Shaping a minibinder against a DUF6319 family protein

Our target is a DUF6319 family protein from Pseudonocardia, possibly just one domain of it: MERSARKPRARRRAEHPGPLTVNLTSTVEGEWTVEVLAGTRKIVTPTPVPATDVAAVSRSLPPAVAEAMMSALAEARRQQEERVTHLRAELDAAQRTLEQFRVD

We start from this minibinder of 73 residues: SPSRLRLDVDVEVEERVEIIDGVRARIRVTRVRIRIRLDDRVLIFNVQITSIIADDGAVTLQISLDLEVEPLQ

A model of the two together, with the target as the first chain:
């Protein structure tokens, strides 16, 4: 009778567990989380990750993949720059409104 | 020649706009297919990168990785 030291093999499903999916999600405040799935199974729950790590990982991928990732990150950065410009204008407008209510 | 193909990379990109939870988002799907010839088989490394860039500044990057092995035909 054999020992149960081989049970990791007994837990294996099909030889091919499906794709590995990495989801990197940013909030509007620029905070990132990572989630990893094998097929449909979540093997890493949403976990905070520094934005600098997201950028570094993107640069470390094979060239064709790295270009696609960096292009997506560049577009995201461009949109955040537009958002900063918009928020700056909103702040300026709010400050002018407060000045209208100025009390000596 | 075809019998000497060691590495082949194909990239396909599609873009669309969708409304997600009331927010307009730009979606880009990039599919990178890397074919590697090893003696009597072809390894196909499929990478799909989906970026969802919402107008409110939220960003999602989904990276899907899958490996296929096929006999050489």
């Amino acid at each position: 009778m054999e020992r149960s030291a081989r049970k990791p093999r007994a837990r294996r499903r099909a030889e091919h567990p499906g794709p590995l999916t990495v989801n990197l999600t940013s909030t509007v405040e620029g905070e990132w989380t990572v989630e990893v799935l094998a097929g449909t199974r979540k093997i890493v729950t949403p976990t905070p990750v520094p934005a600098t790590d997201v950028a570094a990982v993107s640069r470390s991928l094979p060239p064709a993949v790295a270009e696609a990732m960096m292009s997506a990150l560049a577009e995201a950065r461009r949109q955040q720059e537009e958002r900063v410009t918009h928020l700056r204008a909103e702040l300026d407008a709010a400050q002018r409104t407060l000045e209208q209510f100025r009390v000596d | 020649s075809p019998s000497r193909l060691r590495l082949d990379v194909d990239v396909e990109v599609e873009e669309r706009v969708e409304i997600i939870d009331g927010v307009r988002a730009r979606i880009r799907v990039t599919r990178v297919r890397i074919r590697i010839r090893l003696d009597d088989r072809v390894l196909i490394f499929n990478v799909q990168i989906t970026s969802i860039i919402a107008d409110d500044g939220a960003v999602t990057l989904q990276i899907s990785l899958d490996l296929e092995v096929e006999p050489l035909q």

The site on the target has a strand, running from Leu20 to Ser26, and a helical face, from Ala64 to Gln79, with Trp32 and a few loop residues nearby. Every structure you will meet, and every gain, loss or tie, is a computational estimate rather than a measurement. Each step mutates the baseline, meaning the best design so far.

We begin with tyrosine in place of the binder's Asp56, in a loop, and asparagine in place of Val59, on its fourth strand. The starting design has no reliable placement on the target, so neither old residue has a known partner. Should these mutations be made, recognition of the target is predicted to deteriorate. The variant has no reliable placement either, leaving no contacts to explain why.

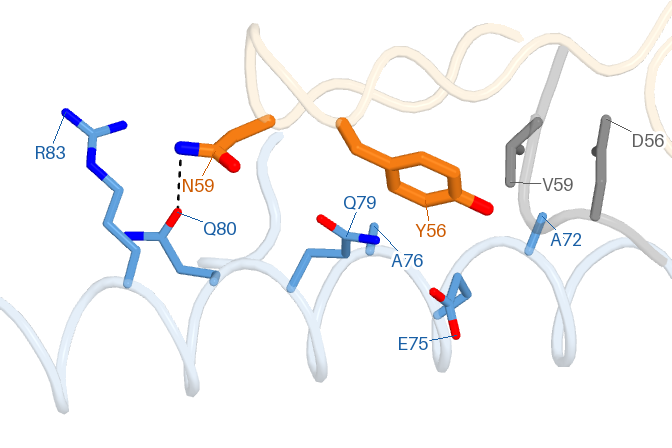
Asparagine in place of Val59 and tyrosine in place of Asp56, with old side chains gray, new ones orange and target residues, including Glu75, Ala76 and Gln79, blue. In every panel, a dashed line is a polar contact in that particular model; the description keeps to bonds found in a majority of the models.

Next come leucine in place of the binder's Asp56 and tryptophan in place of Gly57, again with no known contacts. Scoring this pair suggests poorer binding, and the position on the target stays uncertain. Glycine allows turns that bulky residues resist, which may matter beside a loop.

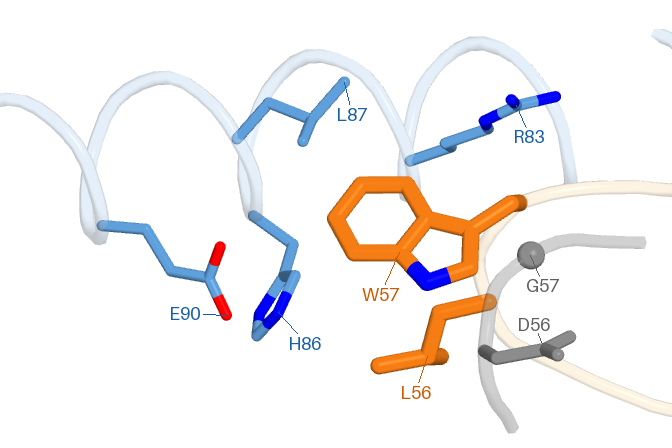
Tryptophan in place of Gly57 and leucine in place of Asp56, with the target's Arg83, His86 and Leu87.

Now we put isoleucine in place of Asp56, glutamine in place of Val59 and histidine in place of Leu67, all binder residues without established partners. Per the model, this probably impairs recognition. No dependable complex emerges, so we cannot single out a cause.

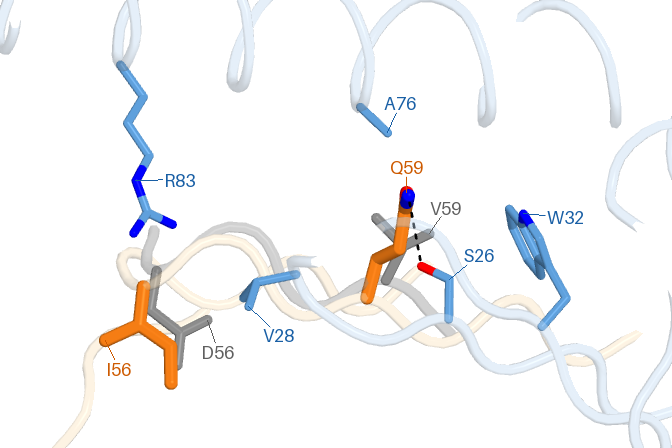
Glutamine in place of Val59 and isoleucine in place of Asp56, with the target's Ser26, Val28 and Trp32.

On the binder's third strand we try leucine in place of Ile49 and tryptophan in place of Ser51, along with asparagine in place of Asp66 on the fourth. Their contacts are likewise unknown. This variant is expected to bind less tightly than the baseline, and its docking is too uncertain to interpret.

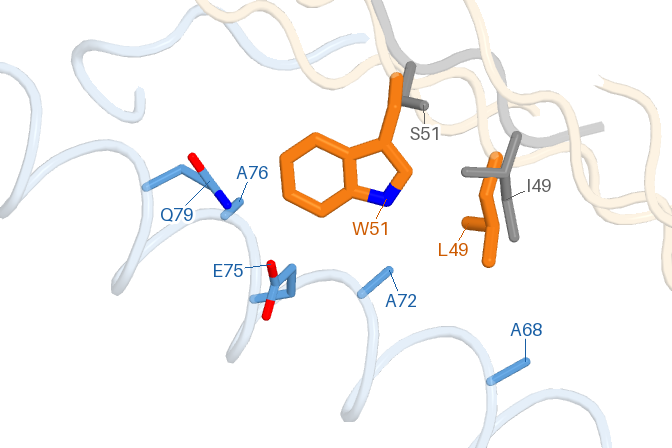
Leucine in place of Ile49 and tryptophan in place of Ser51, with the target's Ala68, Ala72 and Glu75.

The next step has asparagine in place of the binder's Ser51, tyrosine in place of Ala58 and tyrosine in place of Leu61, none previously located against the target. The variant probably binds less strongly, the prediction says. The added rings bring no trustworthy interface.

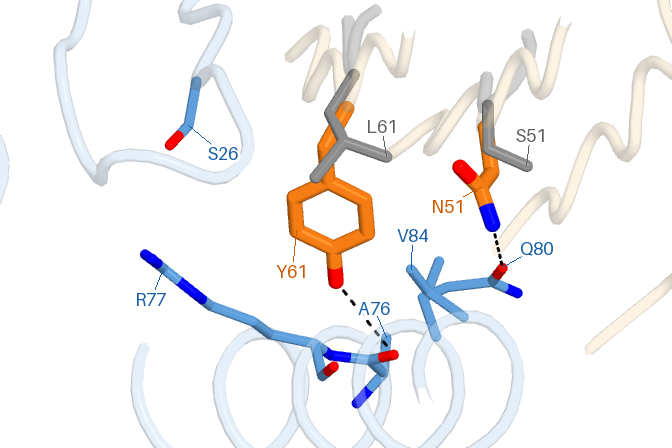
Tyrosine in place of Leu61 and asparagine in place of Ser51, with the target's Ser26, Ala76 and Gln80.

Consider leucine in place of Val32, on the binder's second strand, with asparagine in place of Asp66 and histidine in place of Leu67. Again we have no earlier contacts to go on. By the model's reckoning this is a weaker binder than the baseline, and it too fails to settle on the target.

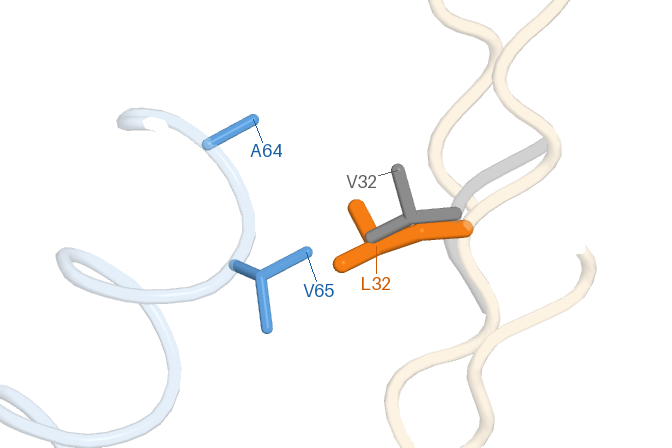
Leucine in place of Val32, with the target's Ala64 and Val65.

Along the binder's fourth strand, we put aspartate in place of Gly57, valine in place of Ile63 and glutamine in place of Leu65, whose partners are undefined. With these mutations, recognition is predicted to deteriorate. The placement remains doubtful, and the starting design remains our baseline.

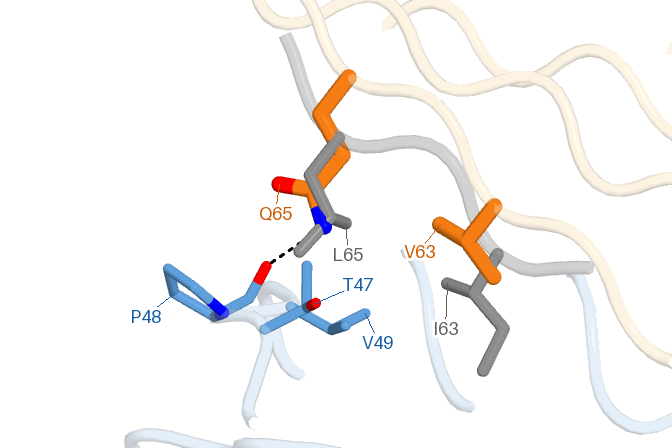
Glutamine in place of Leu65 and valine in place of Ile63, with the target's Thr47, Pro48 and Val49.

On the same strand, take isoleucine in place of Val59, leucine in place of Ile63 and phenylalanine in place of Leu65, also without defined partners. Scoring this set suggests better binding, and it becomes the baseline. We now have a credible complex. The binder's Ile59, Leu63 and Phe65 form backbone hydrogen bonds with the target's Ser26, Val22 and Leu20 respectively, pairing strand with strand. Ile59 also rests against the target's Ser26, Trp32 and Ala76, and Phe65 against its Leu20 and Leu61. Alternate residues of a strand point the same way, so these side chains plausibly form a hydrophobic ridge that holds the pairing in register. We cannot say which matters most.

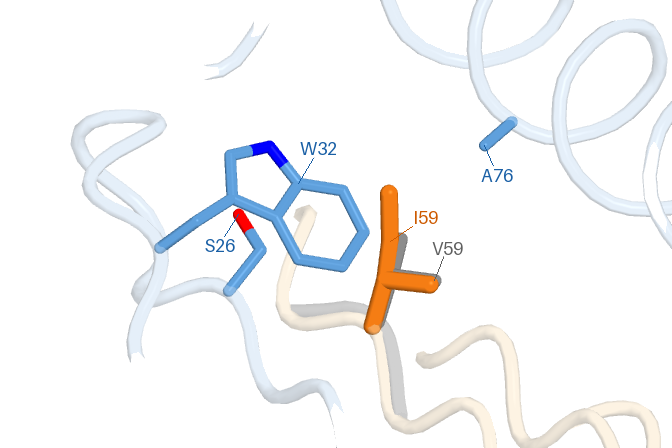
Isoleucine in place of Val59, with the target's Ser26, Trp32 and Ala76.

Now we try phenylalanine in place of the binder's Ile53, which lies against the target's Glu75 and Ala76, and valine in place of Ser64, which grazes its Pro19, Leu20 and Thr21. Per the model, this probably enhances recognition, so we keep both. Phe53, on the third strand, covers the target's Ala72 and Glu75, and Val64 meets its Thr21, although Ile59 no longer packs against the target's Ser26, nor Phe65 against its Leu20. A ring may suit the flat surface around a helical alanine, and valine favors strands; either could be helping.

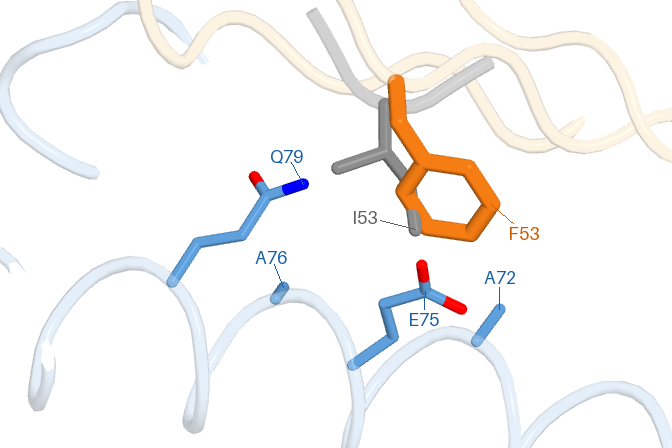
Phenylalanine in place of Ile53, with the target's Ala72, Glu75 and Ala76.

Next we put glutamine in place of the binder's Arg28, tryptophan in place of Phe53 and valine in place of Leu67. Arg28 hydrogen-bonds to the target's Ser71, Phe53 covers its Ala72 and Glu75, and Leu67's backbone bonds to its His16. This variant is expected to bind less tightly, and we set it aside. Gln28 finds no lasting partner, and the binder's Asp56 leaves the target's Val28. Yet Val67 keeps the backbone bond, and Trp53 keeps the packing while adding a hydrogen bond to the backbone of Ala72. An extra bond evidently guarantees nothing, but the cause of the decline is not isolated.

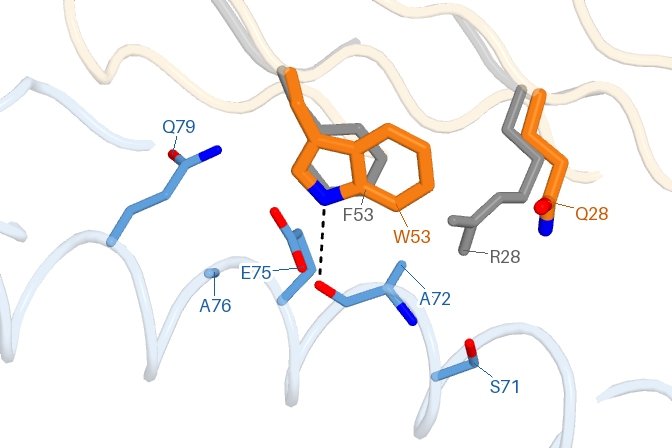
Tryptophan in place of Phe53 and glutamine in place of Arg28, with the target's Ser71, Ala72 and Glu75.

Then comes phenylalanine in place of Glu68, a residue on the binder's fourth strand with no steady hold on the target. This variant probably binds more strongly, according to the prediction, and we carry it forward. Phe68 only brushes the target's His16, while the binder's Ile49 gains packing against the target's Met69. So light a touch hardly explains the gain, and the effect may be indirect, perhaps through a steadier strand.

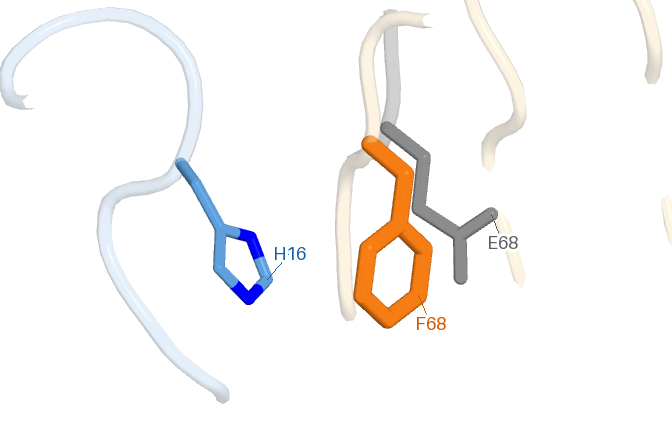
Phenylalanine in place of Glu68, with the target's His16.

We turn to isoleucine in place of the binder's Arg28, isoleucine in place of Val47 and tyrosine in place of Phe53. In the current baseline, Arg28 only skims the target's Ser71, Ala72 and Glu75, Val47 sits on its Val65, and Phe53 on its Ala72 and Glu75. By the model's reckoning this is a stronger binder, and it becomes the baseline. Ile47 reaches the target's Pro62 as well as Val65, Tyr53 adds a hydrogen bond to the backbone of Ala72, and Ile28 makes no steady contact.

The neighbors shift too. The binder's Val11 picks up the target's Ala64, its Thr30 moves from Ala68 to Ala64, and its Val32 from Ala64 to Pro62, while its Arg26 loses a salt bridge to Glu75. Better nonpolar packing at the start of the helix may outweigh that loss, though the credit belongs to the whole set.

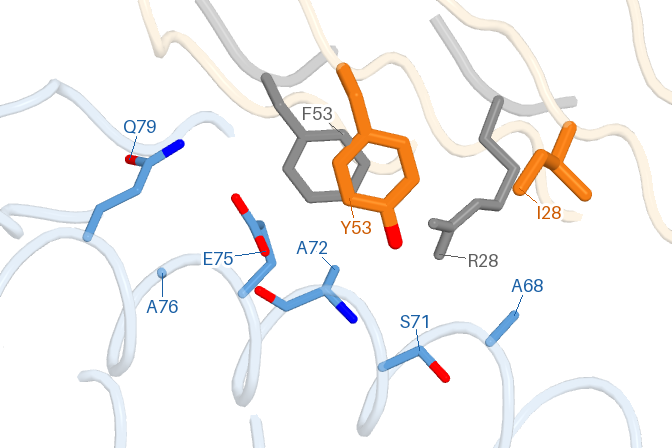
Tyrosine in place of Phe53 and isoleucine in place of Arg28, with the target's Ser71, Ala72 and Glu75.

Now take isoleucine in place of the binder's Leu61 and isoleucine in place of its Val69. Leu61 pairs its backbone with the target's Leu24 and nestles among its Leu24, Trp32, Met69 and Ala72, whereas Val69 has no steady contact. Should these mutations be made, recognition is predicted to deteriorate sharply, so the baseline stands. Ile61 keeps the backbone bond and touches the target's Trp32, Ala72 and Leu73, but stops packing against Leu24 and Met69. The binder's Val32, Gly57 and Leu63 also lose interactions with the target's Pro62, Gln79 and Val22 respectively. Since Ile69 still has no steady partner, position 61 is the likelier cause. Isoleucine branches closer to the backbone than leucine and may fit this pocket poorly.

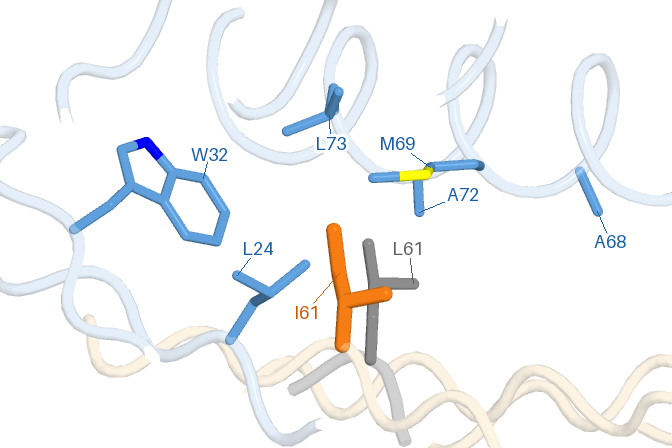
Isoleucine in place of Leu61, with the target's Leu24, Trp32, Met69 and Ala72.

Next is histidine in place of the binder's Tyr53, which covers the target's Ala72 and Glu75 and bonds to the backbone of Ala72. Scoring this mutation suggests poorer binding, and tyrosine stays. His53 touches the same residues without the hydrogen bond. That loss could matter, or the smaller, more polar ring may simply cover the helix less well.

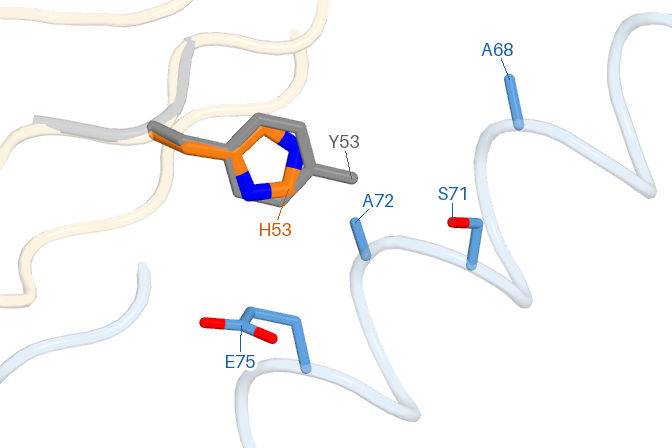
Histidine in place of Tyr53, with the target's Ala72 and Glu75.

We then combine valine in place of the binder's Thr30, phenylalanine in place of Tyr53 and threonine in place of Ala58. Thr30 rests on the target's Ala64, Tyr53 engages its Ala72 and Glu75, and Ala58 grazes its Ser26 and Val28. Per the model, this probably leaves recognition intact, and the baseline is unchanged. Val30 stays on Ala64, Thr58 only brushes Ser26, and Phe53 keeps the packing without the hydrogen bond. Unless the other mutations compensate, that bond seems dispensable, which points to ring size or polarity as histidine's problem.

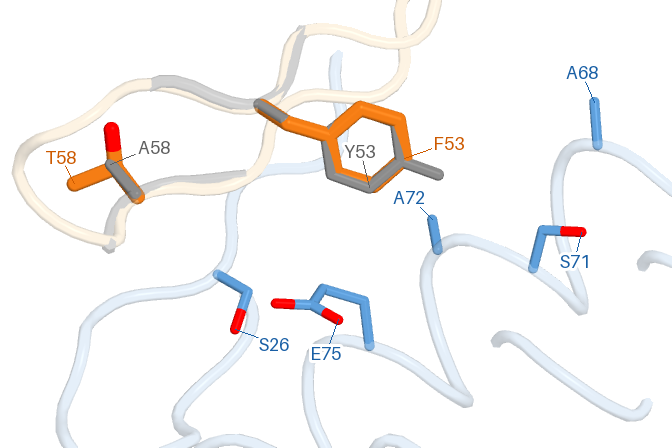
Phenylalanine in place of Tyr53 and threonine in place of Ala58, with the target's Ser26, Ala72 and Glu75.

Now we isolate valine in place of the binder's Thr30, which sits against the target's Ala64. This variant is expected to bind about as tightly as the baseline, so threonine stays. Val30 makes the same contact, suggesting that the shared branched shape is enough and the hydroxyl matters little.

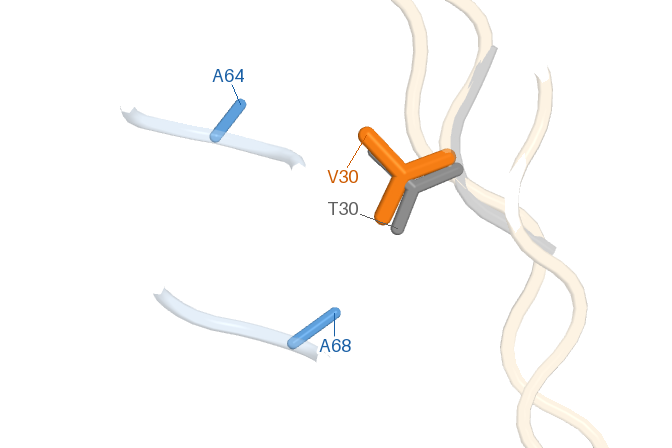
Valine in place of Thr30, with the target's Ala64 and Ala68.

The best design overall therefore carries Ile28, Ile47, Tyr53, Ile59, Leu63, Val64, Phe65 and Phe68. It is predicted to bind far better than the start, with a confidently modelled interface. Here is its sequence: SPSRLRLDVDVEVEERVEIIDGVRARIIVTRVRIRIRLDDRVLIFNIQITSIYADDGAITLQLVFDLFVEPLQ

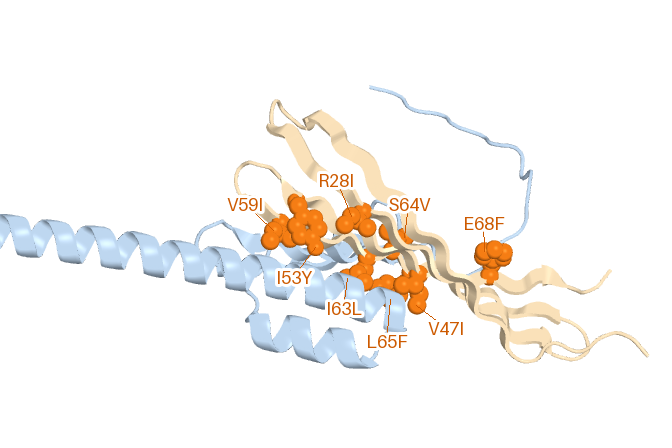
The whole final complex, with the target pale blue, the binder pale orange and side chains that differ from the start as orange spheres.

So what does this target want? The predictions favor a binder strand whose positions 59, 61, 63 and 65 pair their backbones with the target's Ser26, Leu24, Val22 and Leu20. Those positions carry hydrophobic side chains, here isoleucine, leucine, leucine and phenylalanine, with the leucine at 61 filling the space among the target's Leu24, Trp32, Met69 and Ala72. Alongside, the binder's Gln62 hydrogen-bonds to the target's Asn23, and the backbone of its Gly57 to Gln79.

Against the helix, the predictions favor isoleucines at binder positions 47 and 49 over the target's Val65 and its neighbors, small branched residues at 11, 30 and 32 near its Pro62 and Ala64, and tyrosine or phenylalanine at 53 over its Ala72 and Glu75. Phenylalanine also beats glutamate at binder position 68, for less obvious reasons. They argue against histidine at 53 and, with less certainty because other mutations came along, against isoleucine at 61, tryptophan at 53 and polar side chains at 59 or 65. Throughout, well-fitted nonpolar packing beside the paired strands appears to count for more than an extra side-chain hydrogen bond or salt bridge.